Side-chain swaps in a minibinder against an integrase core domain-containing protein

The target is an integrase core domain-containing protein from Bacilli.

Target sequence: MSVLVSDLTYVKVGNRWNYICFLIDLYNREIVGYSIGEKKDAALVQRAFASVKYPLGQVKVFHTNRGSEFKNVGIDELLSKYKIKRSLSQKGDPYDNAVAEATFKILKKVV

Starting minibinder: MIEEKFKEALNKMISLAENRSGNIEEALEVFERALKIFEEAPDSPEAFRMFVEAFVIFIKFVQKQ

Here is the predicted structure of the unmutated complex.
């Protein structure tokens, strides 16, 4: 699959926030990887990539917002290693957001 | 004992997804059971990880409806 979209959400666990990163195949809307952690950082995103069971060499585009957890040297190096192009959300780009937002909306209803 | 209850709920979710025998109400009931187990150990990173795993399976089931 050629395009992965990603975003983060947080869930309150006891008195502490925990973050979830999903990697979602844009076209079939499948969650292909995920990670959890107590910090919103590059490591969280890197662990999500590590969880993907599909060959990352098939990924051509990684689409996210401009958050520092995605836009940093660690993620740049990861994308360069697999020759994945970075795509960043533009103002008024609701399609990619809709896929991630729908997934998080369901999660937020149960917590 | 919590780990055993969670494993049972997770196995039921996997069975629903693989056998295609369940409906949304059954999947939601099993997922809610996983949520209750997580609520009994709200500070446990392991319980949270298991809950996220159950959530991912639940979402995949819903998306195939």
């Amino acid at each position: 699959m050629s395009v992965l979209v990603s975003d983060l959400t947080y869930v309150k666990v006891g008195n502490r926030w925990n973050y979830i990163c999903f990697l979602i195949d844009l076209y079939n809307r499948e969650i292909v990887g995920y990670s959890i952690g107590e910090k919103k950082d590059a490591a969280l995103v890197q662990r999500a990539f590590a969880s993907v069971k599909y060959p990352l060499g098939q990924v051509k585009v990684f689409h996210t917002n401009r958050g520092s957890e995605f836009k940093n040297v660690g993620i740049d190096e990861l994308l360069s290693k697999y020759k994945i192009k970075r795509s960043l959300s533009q103002k008024g780009d609701p399609y990619d957001n809709a896929v991630a937002e729908a997934t998080f909306k369901i999660l937020k209803k149960v917590v | 004992m919590i780990e055993e209850k969670f494993k049972e709920a997770l196995n039921k979710m996997i069975s629903l997804a693989e056998n295609r025998s369940g409906n949304i109400e059954e999947a939601l009931e099993v997922f809610e059971r996983a949520l209750k187990i997580f609520e009994e150990a709200p500070d446990s990173p392991e319980a949270f990880r298991m809950f996220v795993e159950a959530f991912v399976i639940f979402i995949k089931f819903v998306q195939k409806q």

Every structure and every effect on binding described here is a computed prediction, not a measurement.

1. Consider Gln63Glu, in the binder's third helix: its predicted binding is probably indistinguishable from that of the starting design. The swap turns a neutral amide into a negatively charged group of similar size. Neither form is placed reliably on the target, so there are no contacts to compare. The starting design remains the template, meaning the best design so far, on which the next swap is made.

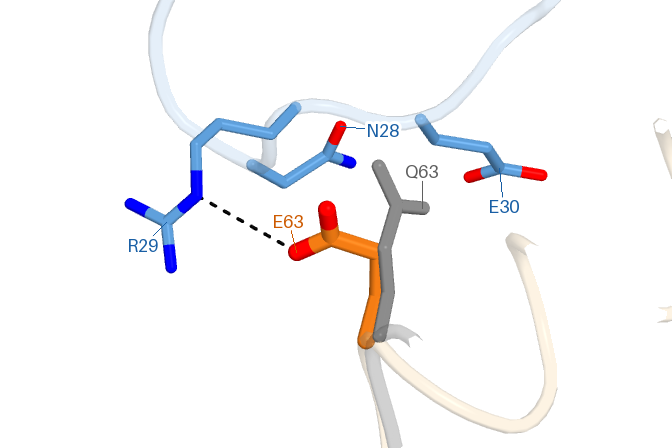
Gln63Glu, with the old side chain in gray, the new one in orange, and target residues Asn28, Arg29 and Glu30 in blue. In every panel, a dashed line is a polar contact in that particular model; the description keeps to bonds found in a majority of the models.

2. Taken alone, the Val52His variant is predicted to bind the target less tightly than the template. A small, branched hydrophobic side chain in the third helix gives way to a larger, more polar ring. Losing that hydrophobic character may be the cost, but the binder's placement is uncertain before and after, so no particular contact can be blamed. Valine stays.

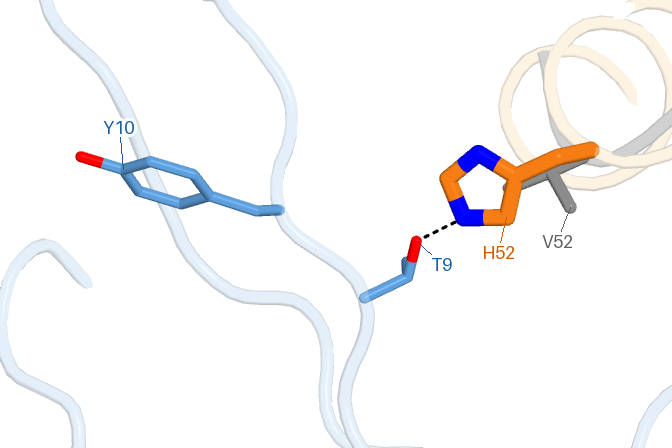
Val52His, with the old binder laid onto the new pose and target residues Thr9 and Tyr10 drawn.

3. Val56Phe on the target is, by prediction, a probable impairment. This third-helix position stays hydrophobic but becomes much bulkier, which suggests a problem of size or shape. With no dependable binding arrangement for either form, that remains an inference. The swap is dropped.

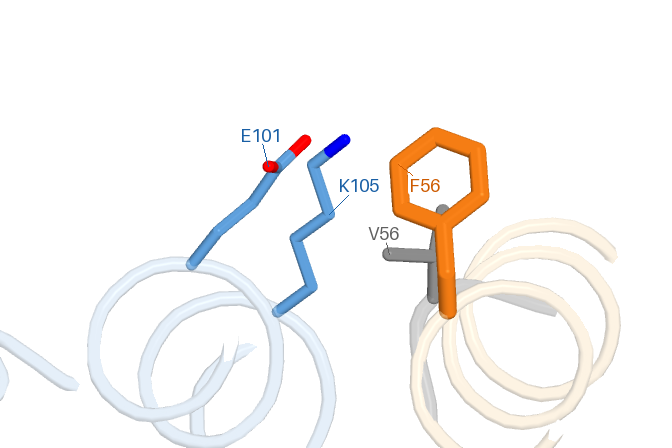
Val56Phe, with the old binder laid onto the new pose and target residues Glu101 and Lys105 drawn.

4. Against the target, the Glu8Ser form is predicted to perform on a par with the template. The swap shortens a side chain in the first helix and removes its negative charge. The binder still finds no clear position on the target, and the template is unchanged.

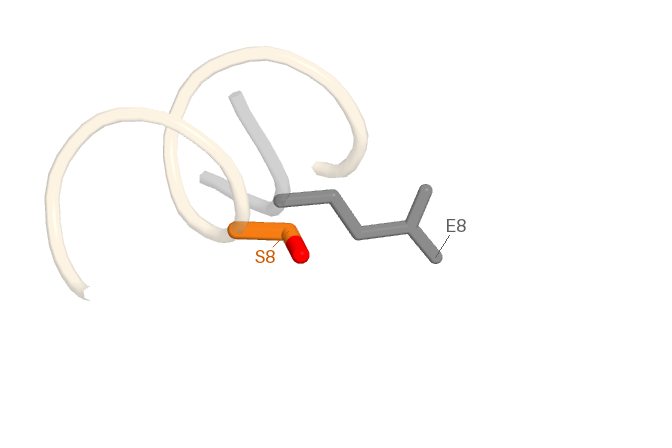
Glu8Ser, with no target residue close enough to be drawn.

5. Consider Phe55Trp: its modelled binding is probably looser than the template's. Both residues are aromatic, but tryptophan brings a larger ring system and a polar NH to the third helix. The extra bulk may be hard to accommodate, though neither complex is defined well enough to show where. Phenylalanine is retained.

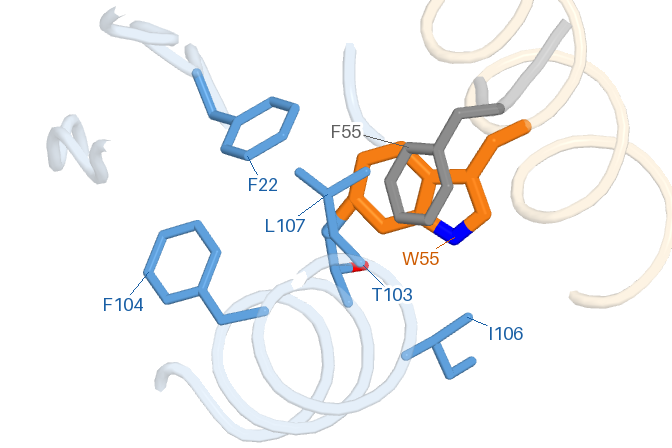
Phe55Trp, shown with target residues Phe22, Thr103, Phe104, Ile106 and Leu107.

6. On its own, the Lys7Gln variant is expected to bind about as tightly as the template. This first-helix side chain loses its positive charge while remaining polar and well suited to a helix. How the binder meets the target is unresolved in both forms, and the swap is not carried forward.

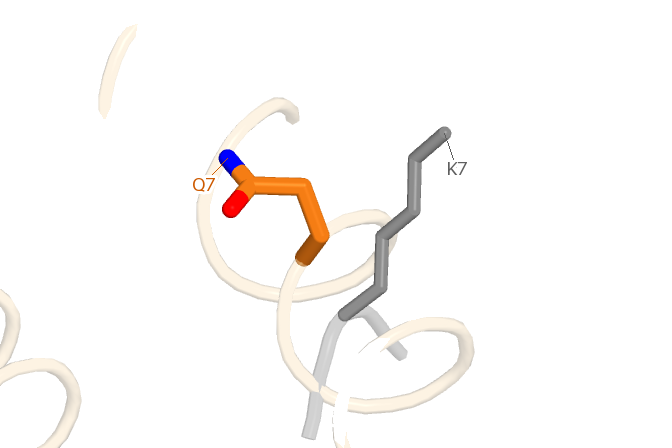
Lys7Gln, with no target residue near enough to appear.

7. Ile59Val on the target is, by prediction, a probable wash. Valine is one carbon smaller than isoleucine and keeps the same branched, hydrophobic character in the third helix. This conservative trim leaves the binder without a trustworthy placement, as before, so the template keeps isoleucine.

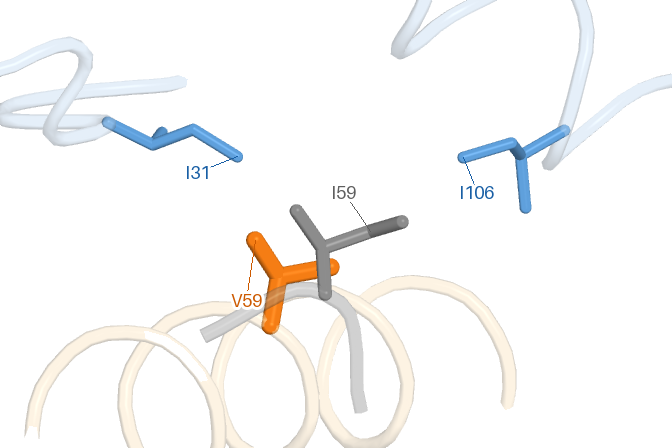
Ile59Val, shown with target residues Ile31 and Ile106.

8. Against the target, the Leu35Phe form performs much like the template in the prediction. An aromatic ring replaces an aliphatic side chain in the second helix. Neither version docks convincingly, so the tie says little about which shape the target prefers. Leucine stays.

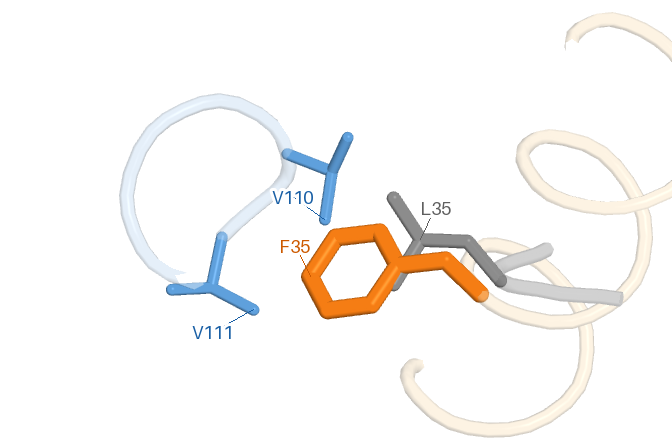
Leu35Phe, shown with target residues Val110 and Val111.

9. Consider Lys64Arg, near the end of the third helix: its predicted binding is probably tighter than the template's. Arginine keeps the positive charge but spreads it over a flat group with more hydrogen-bond donors. The lysine form has no reliable placement, whereas this variant settles on the target well enough for contacts to be read. Yet the binder's Arg64 itself holds no consistent contact with the target, so its contacts do not explain the gain. This variant becomes the template.

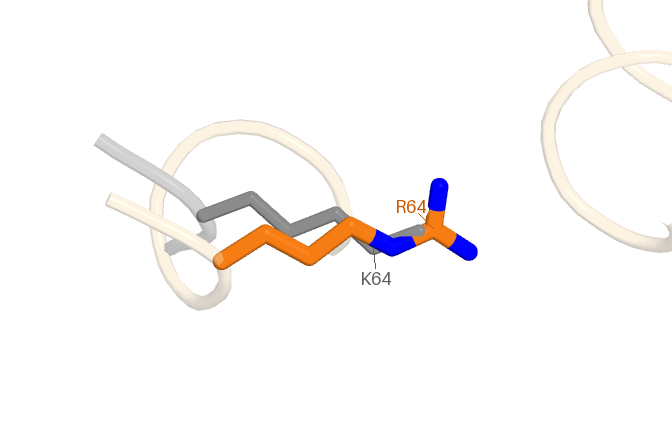
Lys64Arg, with no target residue close enough to be drawn.

10. Taken alone, the Arg49Met variant is predicted to bind less tightly than the new template. In the third helix, the binder's Arg49 rests against the target's Ile36, and methionine does the same. A hydrophobic side chain might seem the natural partner for isoleucine, but arginine also has a nonpolar stem to pack with. Its charged tip may contribute something more, although the unchanged contact leaves the cause open. Arginine is kept.

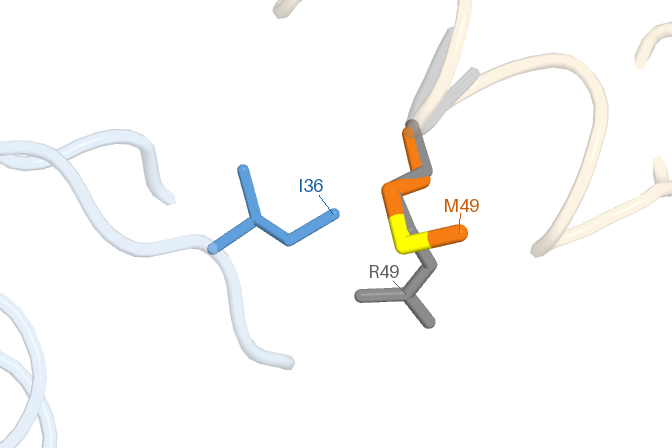
Arg49Met, shown with target residue Ile36.

11. Asp43Glu on the target is computed to be a probable impairment. In a binder loop, Asp43 only grazes the target's Val13 and Gly14, while the longer glutamate lies against Gly14. Elsewhere, however, the binder's Phe38 loses its packing against the target's Val13, and the binder's Gln63 no longer rests on the target's Arg29. The closer local contact plausibly shifts the binder at the expense of the wider fit. The swap is discarded.

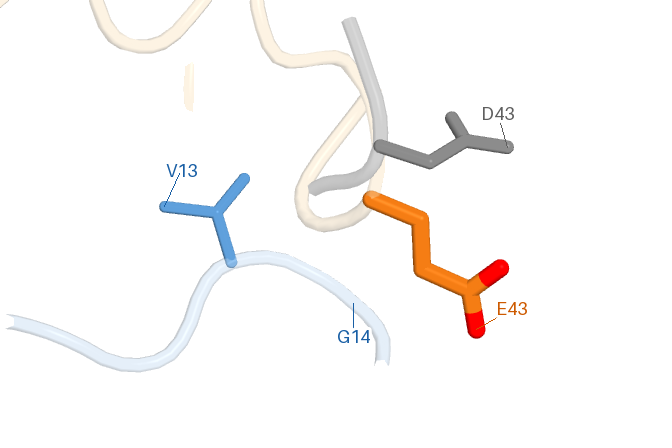
Asp43Glu, shown with target residues Val13 and Gly14.

12. Against the target, the Pro42Trp form is predicted to perform worse than the template. The binder's Pro42 lies in the same loop, where its backbone forms a hydrogen bond with the backbone of the target's Gly14. With tryptophan, the complex no longer has a well-defined arrangement. Proline restricts backbone motion and may hold the loop in the shape this bond needs, or tryptophan may simply be too large. Proline stays.

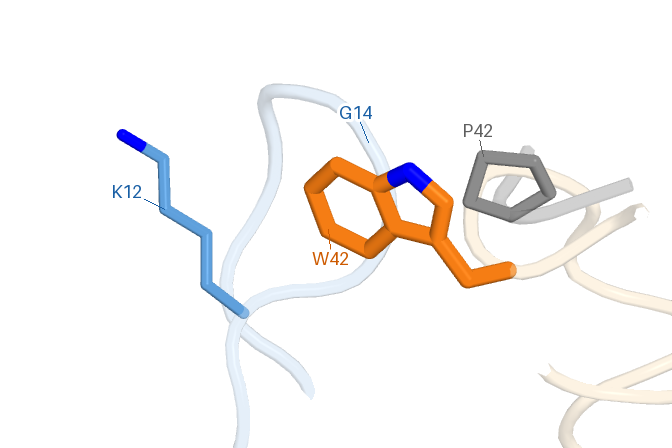
Pro42Trp, shown with target residues Lys12 and Gly14.

13. Consider Phe51Ser: its computed binding is probably looser than the template's. From the third helix, the binder's Phe51 nestles against Leu107, Val110 and Val111, a hydrophobic patch at the end of a target helix. The serine variant cannot be positioned with any certainty. A small hydroxyl side chain presumably leaves uncovered the nonpolar surface that the ring shields from water. The template keeps phenylalanine.

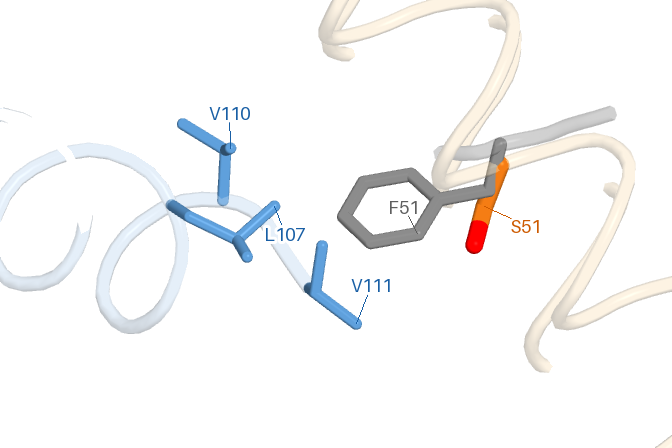
Phe51Ser, shown with target residues Leu107, Val110 and Val111.

14. By itself, the Lys60Ala variant is expected to bind more tightly than the template. The binder's Lys60, in the third helix, forms a salt bridge with the target's Glu30, whereas alanine makes no lasting contact. The binder's Phe31 also loses its packing against the target's Val110, so the contacts alone do not account for the improvement. One possibility is that the bridge is worth little, because pairing charges means shedding water and restraining a flexible side chain, while alanine strongly favors a helix. Lys60Ala joins Lys64Arg in the template.

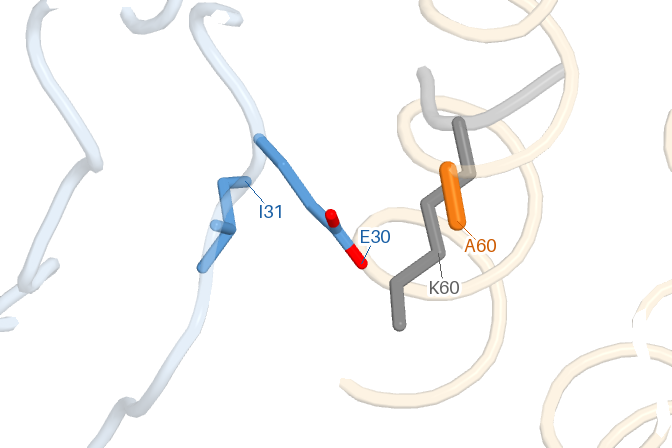
Lys60Ala, shown with target residues Glu30 and Ile31.

15. Phe48His on the target is, by prediction, a large impairment. The binder's Phe48, early in the third helix, sits among Val11, Val13, Asn18, Ile20 and Ile36 on the target's strands. With histidine there, the binder loses its settled position. Histidine is also a flat ring, but it is smaller and more polar, and its nitrogens probably find too few hydrogen-bond partners on this mostly hydrophobic surface. Phenylalanine is retained.

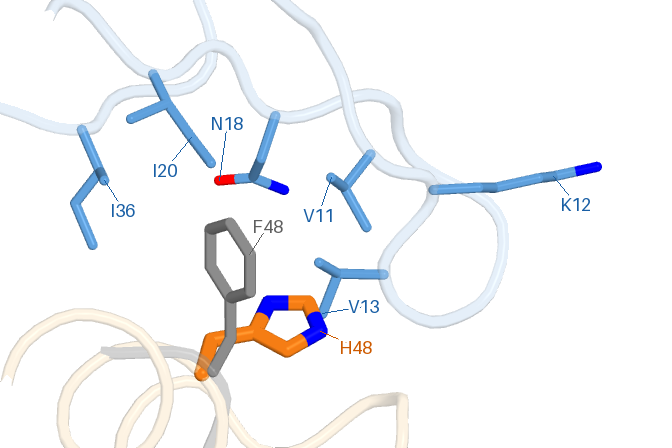
Phe48His, with the variant laid onto the earlier design's pose and target residues Val11, Lys12, Val13, Asn18, Ile20 and Ile36 drawn.

16. Against the target, the Glu53Gln form is modelled as performing on a par with the template. This third-helix residue only brushes the target's Tyr34, whether it ends in an acid or an amide. Its charge appears to matter little at so marginal a contact, and the template is unchanged.

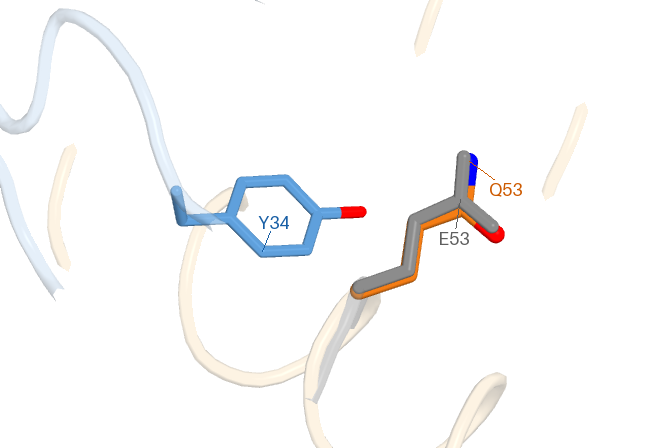
Glu53Gln, shown with target residue Tyr34.

17. Consider Ile59Asn: its predicted binding is far tighter than the template's. In the third helix, the binder's Ile59 leans on the target's Ile31 and Ile106. Asparagine gives up Ile106 but stays against Ile31 and forms a hydrogen bond to its backbone. New packing also appears between the binder's Val56 and the target's Phe22, and between the binder's Gln63 and Arg64 and the target's Glu30. The amide may satisfy an exposed backbone group and so seat the helix more closely. That would fit the neutral result for valine, whose side chain cannot form such a bond, although valine is tested only on the starting design. This variant becomes the template.

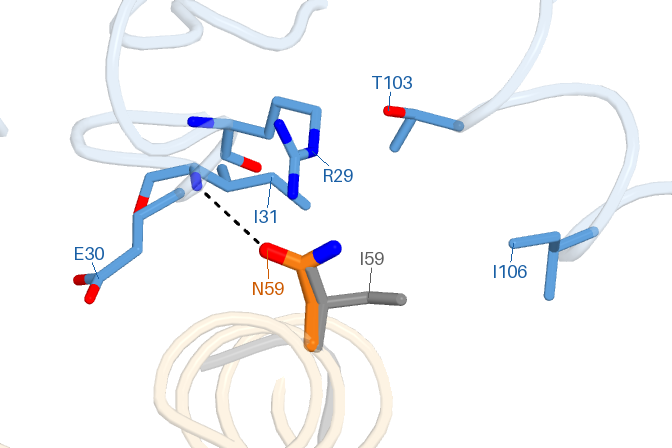
Ile59Asn, shown with target residues Arg29, Glu30, Ile31, Thr103 and Ile106.

The best design overall carries Ile59Asn, Lys60Ala and Lys64Arg. It is predicted to bind far better than the starting design, and its interface is modelled with confidence.

Final minibinder: MIEEKFKEALNKMISLAENRSGNIEEALEVFERALKIFEEAPDSPEAFRMFVEAFVIFNAFVQRQ

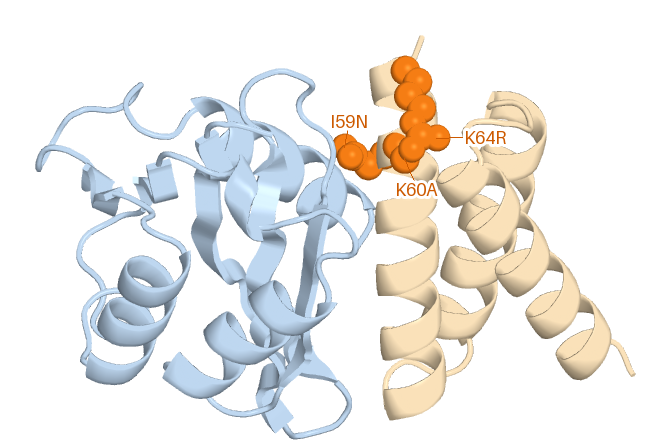
The whole final complex, with the target in pale blue, the binder in pale orange, and the side chains that differ from the start as orange spheres.

The predictions favor a binder that lays a hydrophobic face of its third helix across the target's strands and neighboring helix. Phenylalanine suits binder position 48, against the target's strand surface around Val11, Val13 and Ile20, and position 51, against the target's Leu107, Val110 and Val111. It also suits position 55, which spans the target's Phe22, Ile31, Thr103, Ile106 and Leu107. Compact valines at binder positions 52 and 56 fill in around the target's Tyr34. From the second helix, the binder's Leu35 and Phe38 extend this face, and Pro42 in the following loop supplies a backbone hydrogen bond to the target's Gly14.

Toward the end of the third helix, the predictions favor well-placed polar groups. The clearest case is asparagine at binder position 59, bonded to the backbone of the target's Ile31, with alanine preferred to lysine beside it at 60. In the final model, the binder's Gln63 forms a hydrogen bond with the target's Arg29, and the binder's Arg64 forms a salt bridge with the target's Glu30. The binder's Arg20 and Glu18 pair with the target's Glu30 and Lys53 respectively, though no swap tests their worth.

On the binder, the predictions argue against polar replacements such as histidine at 48 or 52 and serine at 51, and against extra bulk at 55 or 56. They also disfavor methionine in place of Arg49, and tryptophan at 42 or glutamate at 43 in the loop.